# A nanobody against a DUF5678 domain-containing protein

Target, a DUF5678 domain-containing protein from Flavobacteriales bacterium: MEKDFEYYLKNKKELKQKFGGSFLIIQNQNILNSLPSFKEAVHYLSSKQGDFLIQEINEEVDSQTTVLSL

Starting nanobody, numbered sequentially along the chain: QVQLVETGGGLVQTGGSLRLSCKASGRTSDILEMGWFRQAPGKERDFVAKILWNIGRATYADSVKGRFTISRDNASNMVYLLMNNLKPEDTAVYYCAAQNPGSINSYSAEDYDYWGQGTQVTVSS

The predicted pose of the binder on its target:
């Protein structure tokens, strides 16, 4: 999801400030939800359809990025 | 659809305390953030406090920092605003609001999709 990752990169500073320590779910350049863990983010998406970006938001350089197609 | 109902408003003397409650019902699973706003007569609806629904991170307007505390209980779908050391300038109708889906900026009333009917808080001298 190139556009959603670009949305994340463009807003990375603000997203870290607001959602730090969580997993952010982005779809169609919108914030769908924010969950405390990857497992909870996947569970939230289990009833949904489409393509989703799950972005780990932390202070570290190596943040997890996952594309999930359901 | 999310329905919000506020309770707990009333009349209190300067220096007093009140706790406002907001019950959320309907499709609450997609709520990203909830907040409190207030509107004094002849003024716009102003931001008071907000909390990320699933994470619990709170943010406050400068005018209420150190006096007000927002909290939530996801199991009961409740958001609370504990107001301590109340001042006459805190007099307003207090509104509960919910955002779904969210923008990054959520300090303006326009950023919130659902609203309660409001509860009056009056702080006397």
């Amino acid at each position: 999801m190139e556009k959603d990752f670009e949305y994340y990169l463009k807003n990375k500073k603000e997203l870290k400030q607001k959602f730090g320590g969580s997993f952010l779910i982005i779809q169609n350049q919108n914030i769908l939800n924010s969950l405390p863990s990857f497992k909870e983010a996947v569970h939230y998406l289990s009833s949904k359809q489409g393509d989703f970006l799950i972005q780990e938001i932390n202070e570290e350089v190596d943040s997890q990025t996952t594309v999930l197609s359901l | 659809q999310v329905q919000l109902v506020e309770t707990g408003g009333g009349l209190v003397q300067t220096g007093g305390s009140l706790r406002l409650s907001c019950k959320a019902s309907g499709r609450t699973s997609d709520i990203l953030e909830m907040g409190w706003f207030r509107q004094a007569p002849g003024k716009e609806r102003d931001f008071v406090a907000k909390i990320l629904w699933n994470i619990g991170r709170a943010t406050y307007a400068d005018s209420v920092k150190g006096r007000f505390t927002i909290s939530r209980d996801n199991a009961s779908n409740m958001v609370y605003l504990l107001m301590n050391n109340l001042k006459p300038e805190d007099t307003a109708v207090y509104y509960c609001a919910a955002q779904n889906p969210g923008s990054i900026n959520s300090y303006s009333a326009e950023d919130y999709d659902y609203w309660g009917q409001g509860t009056q808080v009056t702080v006397s001298s």

Every structure and outcome here was computed, and none was measured.

## The loops around the target's Lys18 and Asn33

The first candidate was N54W+R57Y, in CDR2. The binder's Asn54 hydrogen-bonded to target Asn33 and lay against Leu35, while its Arg57 bonded to the target backbone at Lys18 and Gly20. This variant was predicted to bind far worse than the starting design, which remained the reference. No reliable complex emerged, possibly because the bulky rings could not reproduce those polar contacts.

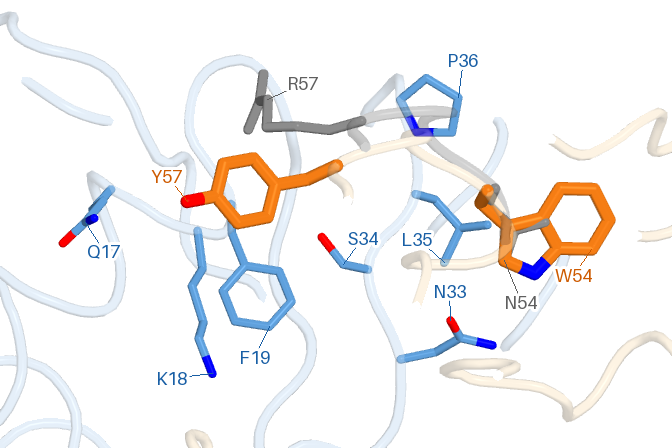
N54W+R57Y near target Lys18, Asn33 and Leu35, with old side chains in gray, new ones in orange and target residues in blue. Each close-up shows one of several predicted models, with close polar atoms joined by dashes; a bond that most other predictions lack is treated as absent in the text.

D30Y+E33D+R57Q+S106V changed the binder's Asp30, which bonded to target Tyr44 and formed a salt bridge with Lys48, along with Glu33, Arg57 and Ser106, which all engaged target Lys18. The prediction flagged a large affinity loss, and the binder could not be placed with confidence. Removing one carboxylate, shortening another and deleting a hydroxyl probably left the target's lysines poorly partnered.

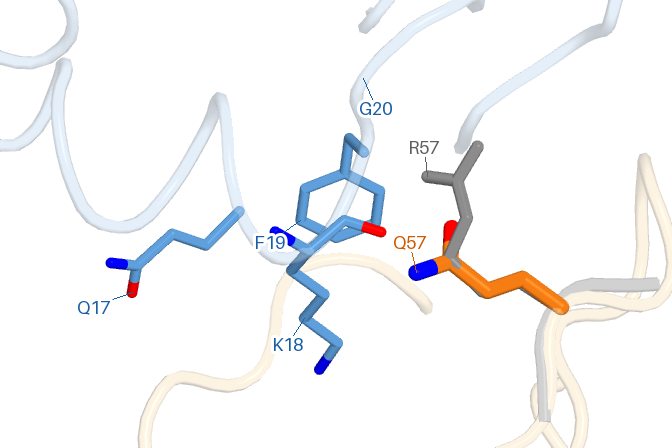
R57Q laid onto the reference pose, beside target Lys18 and Gly20.

L32Y+N54E+I104W+S106W altered Asn54 and Ser106 again, plus the binder's Leu32, which rested on target Ile31 and Asn33, and Ile104, which met target Asn11, Leu15 and Lys18. The modelled hold was far looser, with no dependable binding mode. So much aromatic bulk may not have fitted.

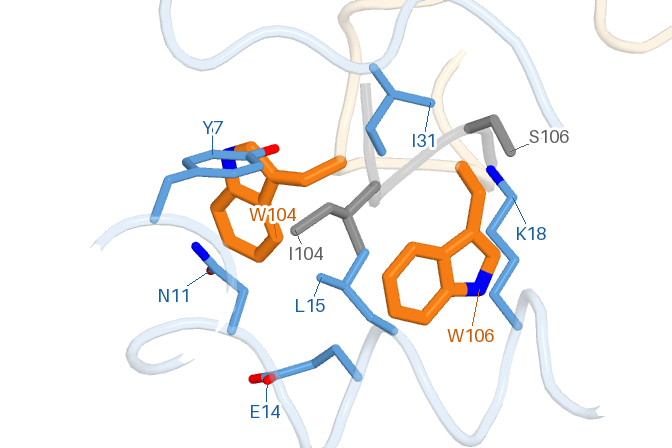
I104W and S106W laid onto the reference pose, near target Asn11, Leu15 and Lys18.

D30N+L32F neutralized the binder's partner for target Lys48 and enlarged the leucine facing target Ile31 and Asn33. Binding was predicted to be much worse, and the docking became uncertain. Asparagine can hydrogen-bond but cannot form a salt bridge, although the phenylalanine could equally have been responsible.

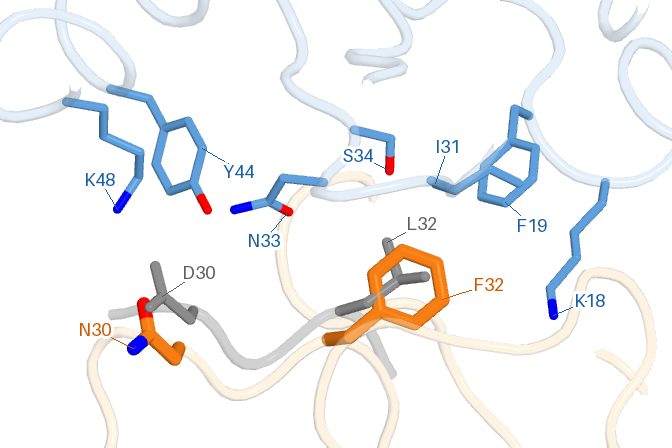
D30N+L32F with target Ile31, Asn33, Tyr44 and Lys48.

S29P+D30G+I31S+I104L replaced Asp30 and Ile104 together with the binder's Ser29 and Ile31, both of which only grazed target Asn33, the serine also brushing Tyr44. A severe affinity loss was predicted, without a trustworthy structure. Besides removing the salt bridge, adjacent proline and glycine could have reshaped CDR1.

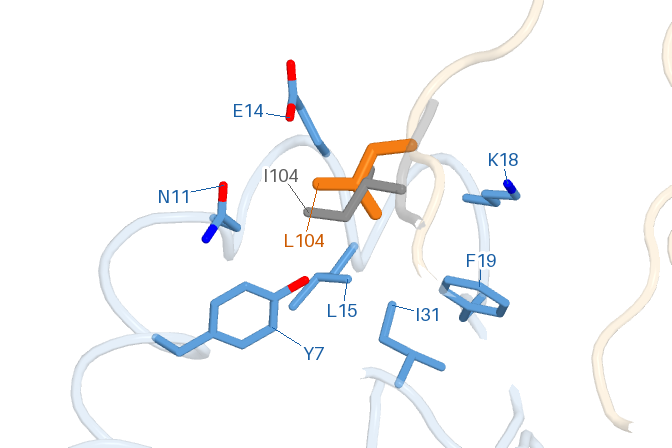
I104L beside target Asn11, Leu15 and Lys18.

R57I+S103L put aliphatic side chains in place of the binder's backbone-binding arginine and of Ser103, which lightly touched target Lys18 and Ile31. The computed grip was much looser, and no convincing arrangement was found. An isoleucine side chain cannot donate hydrogen bonds as arginine does, which may account for part of this.

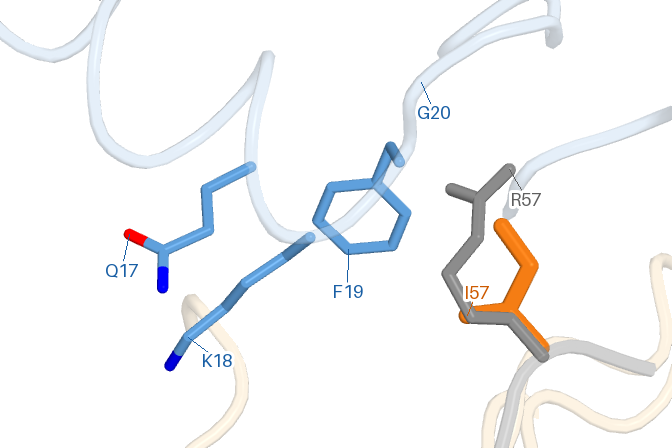
R57I beside target Gln17, Lys18 and Gly20.

## CDR1 and CDR2 along the target's Asn33 strand

S29P+L32R+N54P+S103F changed the binder's lightly engaged Ser29 and Ser103, and its Leu32 and Asn54, which both contacted target Asn33. The variant was predicted to bind far worse and had no well-defined position on the target. Prolines in two loops and a charge in place of leucine were all plausible causes.

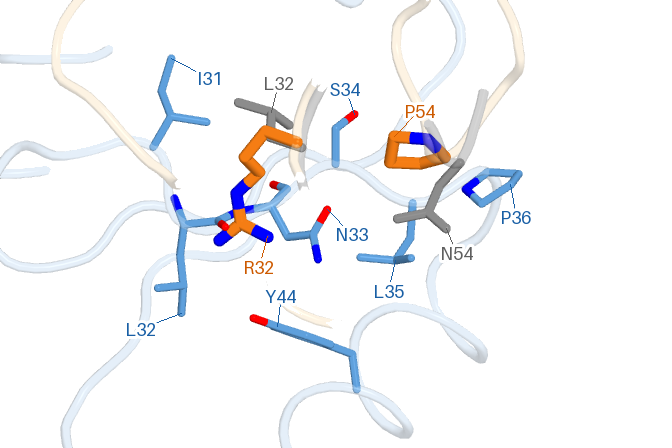
L32R and N54P laid onto the reference pose, near target Ile31, Asn33 and Leu35.

S29L+L32V enlarged the binder's serine near target Asn33 and Tyr44 and shortened its leucine on target Ile31 and Asn33. The prediction pointed to an affinity gain, and this became the reference. The Leu29 backbone bonded to target Asn33, and Val32 sat against target Phe19 and Asn33. At target Lys18, the binder's Gln99 gained a hydrogen bond, Ile104 lost one, and Lys50 no longer held a like charge nearby. A smaller residue at 32 may have let the binder settle differently, but neither mutation was tested alone.

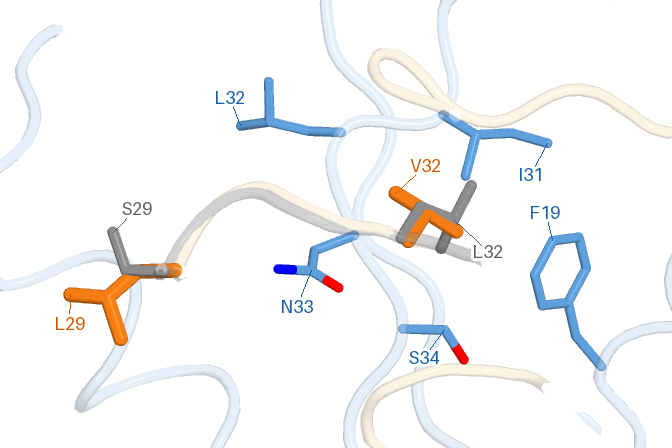
S29L+L32V with target Phe19, Ile31 and Asn33.

L29Y+M34V+K50Q+N54Y came next. The binder's Leu29 bonded to target Asn33, its Asn54 contacted target Asn33, Ser34 and Leu35, and its Met34 and Lys50 had no persistent contacts. The predicted hold tightened, so all four mutations were carried forward in a new reference. Tyr29 lay against target Tyr44 and bonded to its backbone, while Tyr54 covered target Asn33, Leu35 and Tyr44. The backbone of the binder's Ile31 now bonded to target Asn33, Arg57 traded target Lys18 for Gln17, and the Gln99 bond disappeared. Burying target Tyr44 with aromatic rings is an attractive explanation, though the other two mutations may have contributed.

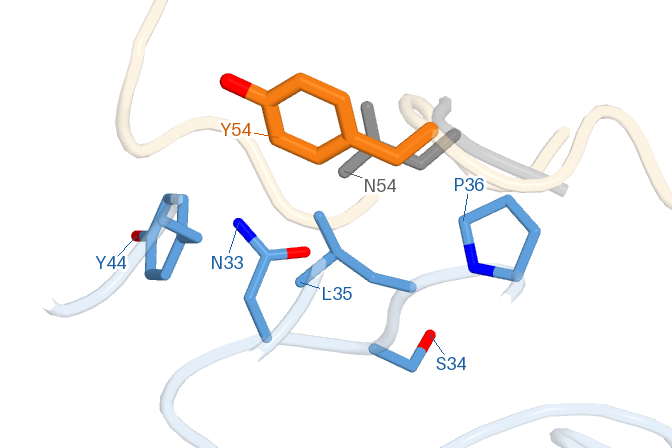
N54Y beside target Asn33, Leu35 and Tyr44.

L52I+Y54P changed the binder's leucine on target Phe19 and the tyrosine spanning target Asn33, Leu35 and Tyr44. The variant was predicted to bind far worse. Ile52 kept target Phe19 and added Lys18, but Pro54 reached only Ser34 and Leu35. The binder's Tyr29 and Ile31 also lost their hydrogen bonds, suggesting that the ring at 54 had helped seat CDR1.

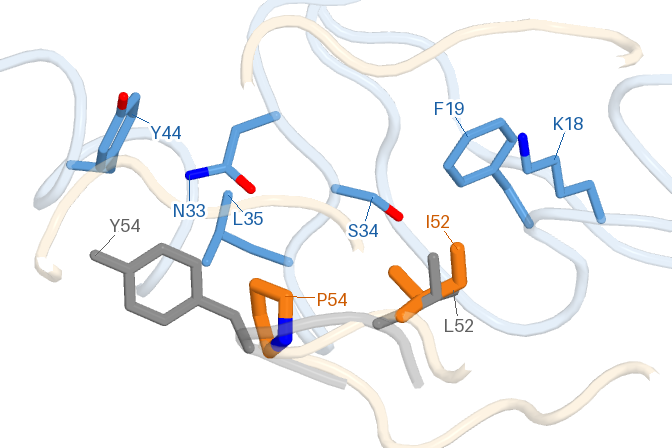
L52I+Y54P with target Phe19, Ser34, Leu35 and Tyr44.

Y54F+I55V removed that tyrosine's hydroxyl and trimmed the binder's Ile55, which lay against target Ser22, Ser34 and Leu35. Predicted affinity was about the same, and the reference stood. Phe54 kept the tyrosine's contacts and Val55 added target Pro36. The binder's Arg57 gained contacts with target Lys18 and Phe19, but Tyr29 lost its bond to target Tyr44, so gains and losses may have cancelled.

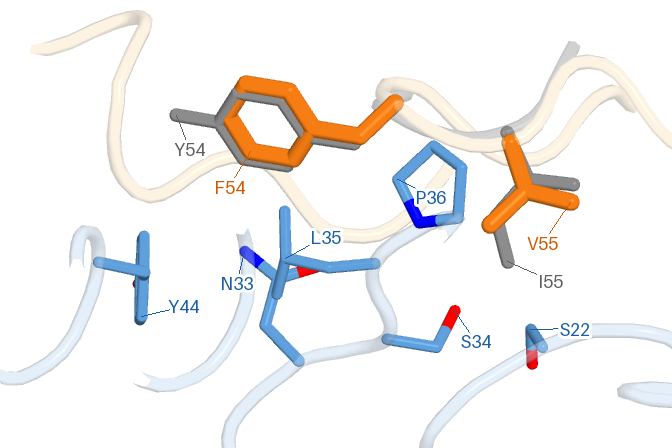
Y54F+I55V against target Ser22, Leu35, Pro36 and Tyr44.

I31K+Y54R+S103G+S106K replaced the binder's Tyr54, its Ile31, bonded to target Asn33, and its Ser103 and Ser106, both bonded to target Lys18. The modelled hold was far looser, and no credible complex formed. Added positive charge probably suited a surface bearing Lys18 and Lys48 poorly.

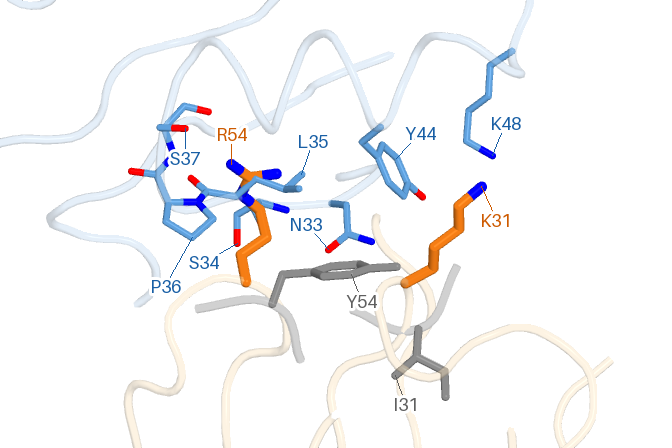
Y54R and I31K laid onto the reference pose, near target Asn33, Tyr44 and Lys48.

I55V alone shortened the binder's side chain on target Ser22, Ser34 and Leu35. This variant was predicted to bind better and became the reference. Val55 kept those contacts and added target Pro36, while the binder's Ile104 picked up target Tyr7. The smaller branched residue apparently fitted more snugly. Since the same mutation had brought no gain alongside Y54F, tyrosine seemed preferable to phenylalanine at 54, although the contacts showed no direct role for its hydroxyl.

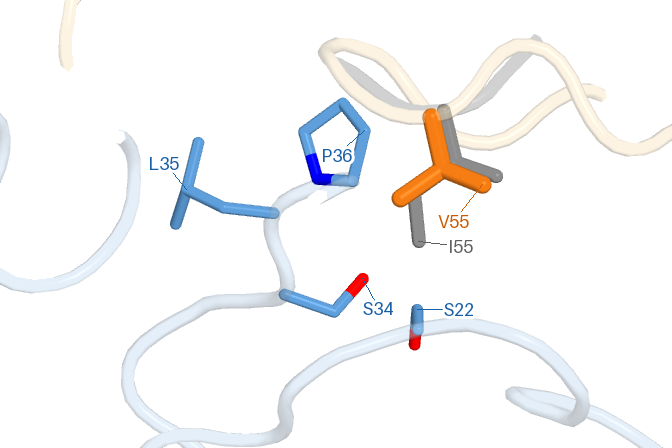
I55V with target Ser22, Ser34, Leu35 and Pro36.

## The target's Tyr44 and the Lys18 helix

Y29S+V32F removed the binder's ring on target Tyr44 and enlarged its valine on target Asn33. The prediction flagged an affinity loss. Phe32 reached target Phe19 and Ile31 as well as Asn33, but Ser29 made only glancing contact, and the binder's Asp30 lost its bond to target Tyr44. The extra surface at 32 seemingly did not make up for loosening that end of the interface.

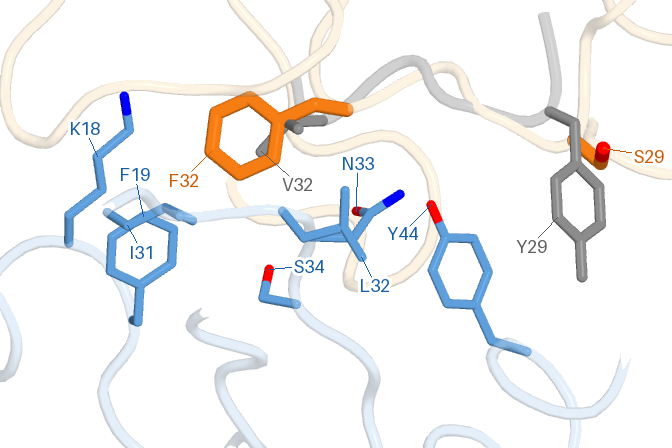
Y29S+V32F with target Phe19, Ile31, Asn33 and Tyr44.

Y29S+I104V paired the same removal with a shortening of the binder's Ile104, then against target Tyr7, Asn11 and Glu14. The computed hold was looser. Ser29 again only skimmed the target, Val104 met target Asn11, Leu15 and Ile31, and the binder's Ser103 lost its bond to target Lys18. Two setbacks sharing Y29S suggested that Tyr29 mattered, without isolating it.

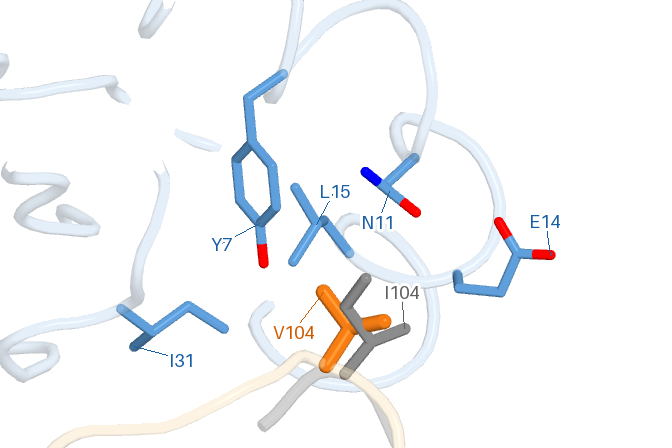
I104V among target Tyr7, Asn11, Leu15 and Ile31.

E33G+Y54N removed the binder's salt bridge to target Lys18 and its ring over target Asn33, Leu35 and Tyr44. Binding was predicted to be far worse. Gly33 made no lasting contact, Asn54 recovered its original contacts with target Asn33 and Leu35 but missed Tyr44, and the binder's Ser106 let go of target Lys18. Two anchors had probably weakened together, and small packing gains elsewhere did not compensate.

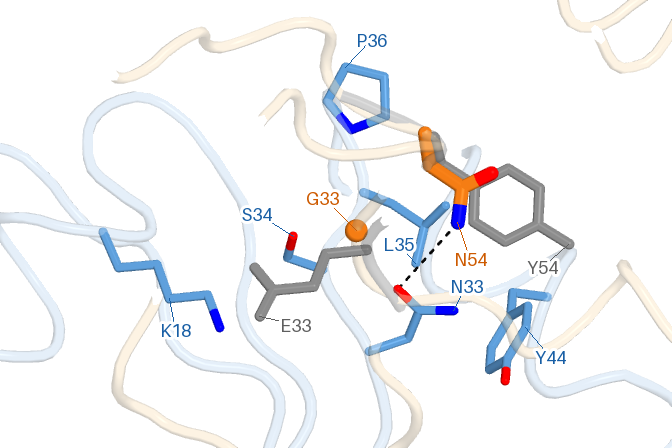
E33G+Y54N with target Lys18, Asn33, Leu35 and Tyr44.

G102W+Y107W changed the binder's Gly102, which bonded backbone to backbone with target Ile31, and its Tyr107, which had no regular partner. An affinity loss was predicted. Trp102 lay against target Lys18, Phe19 and Ile31, but the backbone bond was gone, as was that from the binder's Ser103 to target Lys18. Trp107 remained unengaged. Glycine probably allowed a close main-chain approach that tryptophan obstructed.

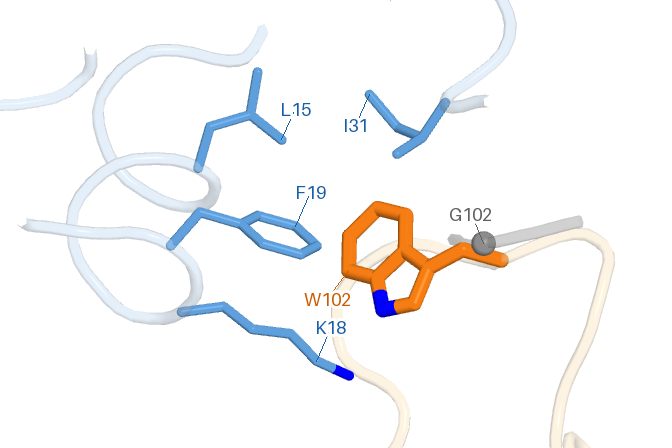
G102W beside target Lys18, Phe19 and Ile31.

N100S changed a CDR3 residue of the binder with no sustained target contact. It left the predicted hold essentially as it was, and the reference was kept. The serine did not engage the target either, consistent with a position outside the interface.

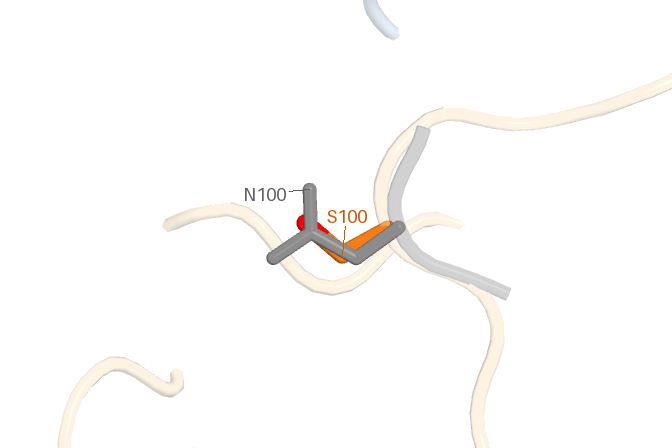
N100S, with no target residue close enough to be drawn.

D30L+E33D+L52M+Y107Q altered the binder's salt-bridge partners for target Lys48 and Lys18, its leucine on target Phe19, and the unengaged Tyr107. The variant was predicted to bind far worse, and its placement was unreliable. Leucine cannot pair with lysine and aspartate has less reach than glutamate, so both bridges may have suffered.

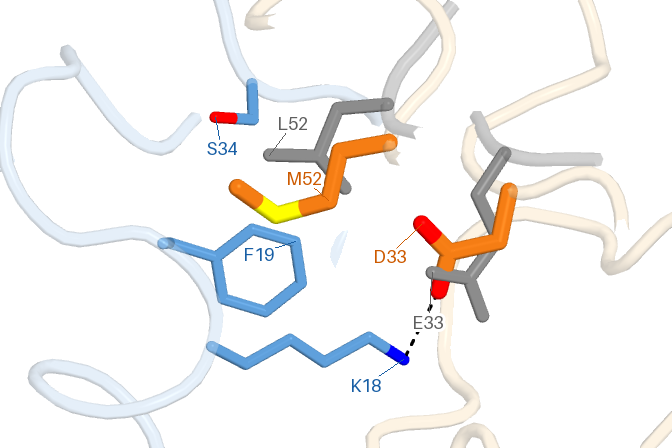
L52M and E33D near target Lys18, Phe19 and Ser34.

## What the target wants from a binder

The best design was the reference established by I55V, carrying S29Y+L32V+M34V+K50Q+N54Y+I55V relative to the start. It was predicted to bind far better than the starting nanobody, with a confidently modelled interface.

Final sequence: QVQLVETGGGLVQTGGSLRLSCKASGRTYDIVEVGWFRQAPGKERDFVAQILWYVGRATYADSVKGRFTISRDNASNMVYLLMNNLKPEDTAVYYCAAQNPGSINSYSAEDYDYWGQGTQVTVSS

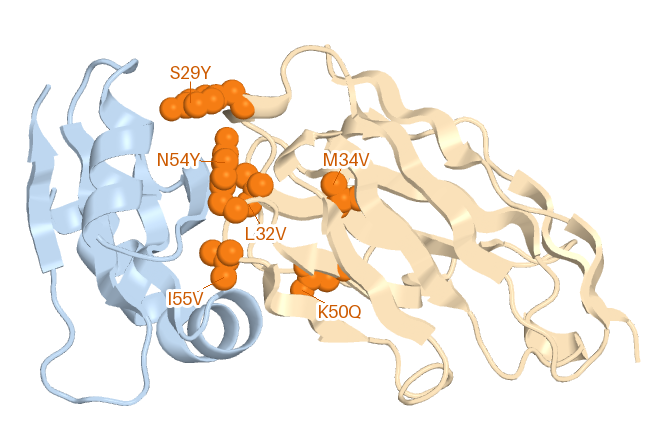
The final complex, with the target in pale blue, the binder in pale orange and side chains that differ from the start as orange spheres.

The predictions favored tyrosines at binder positions 29 and 54, both against target Tyr44, with the second also covering Asn33 and Leu35. Nearby they favored compact aliphatic residues: Val32 on target Asn33, Leu52 on target Phe19, and Val55 beside target Leu35 and Pro36. Only the gain from Val55 was shown by a single mutation.

The favored designs also met the target's lysines with acids and hydrogen bonds, pairing the binder's Asp30 with Lys48, and its Glu33 and Ser106 with Lys18. They kept Arg57 for the target backbone at Gln17 and Gly20, Ile104 against the helical surface near target Tyr7 and Asn11, and main-chain bonds from binder positions 31, 102 and 103 to target Asn33, Ile31 and Lys18, respectively.

The predictions disfavored candidates that altered either acid or Arg57, put proline at 29 or 54, added positive charge, or placed bulky side chains at 32, 102 or 106. Those mutations always came with others, so each is a caution rather than a separately established effect.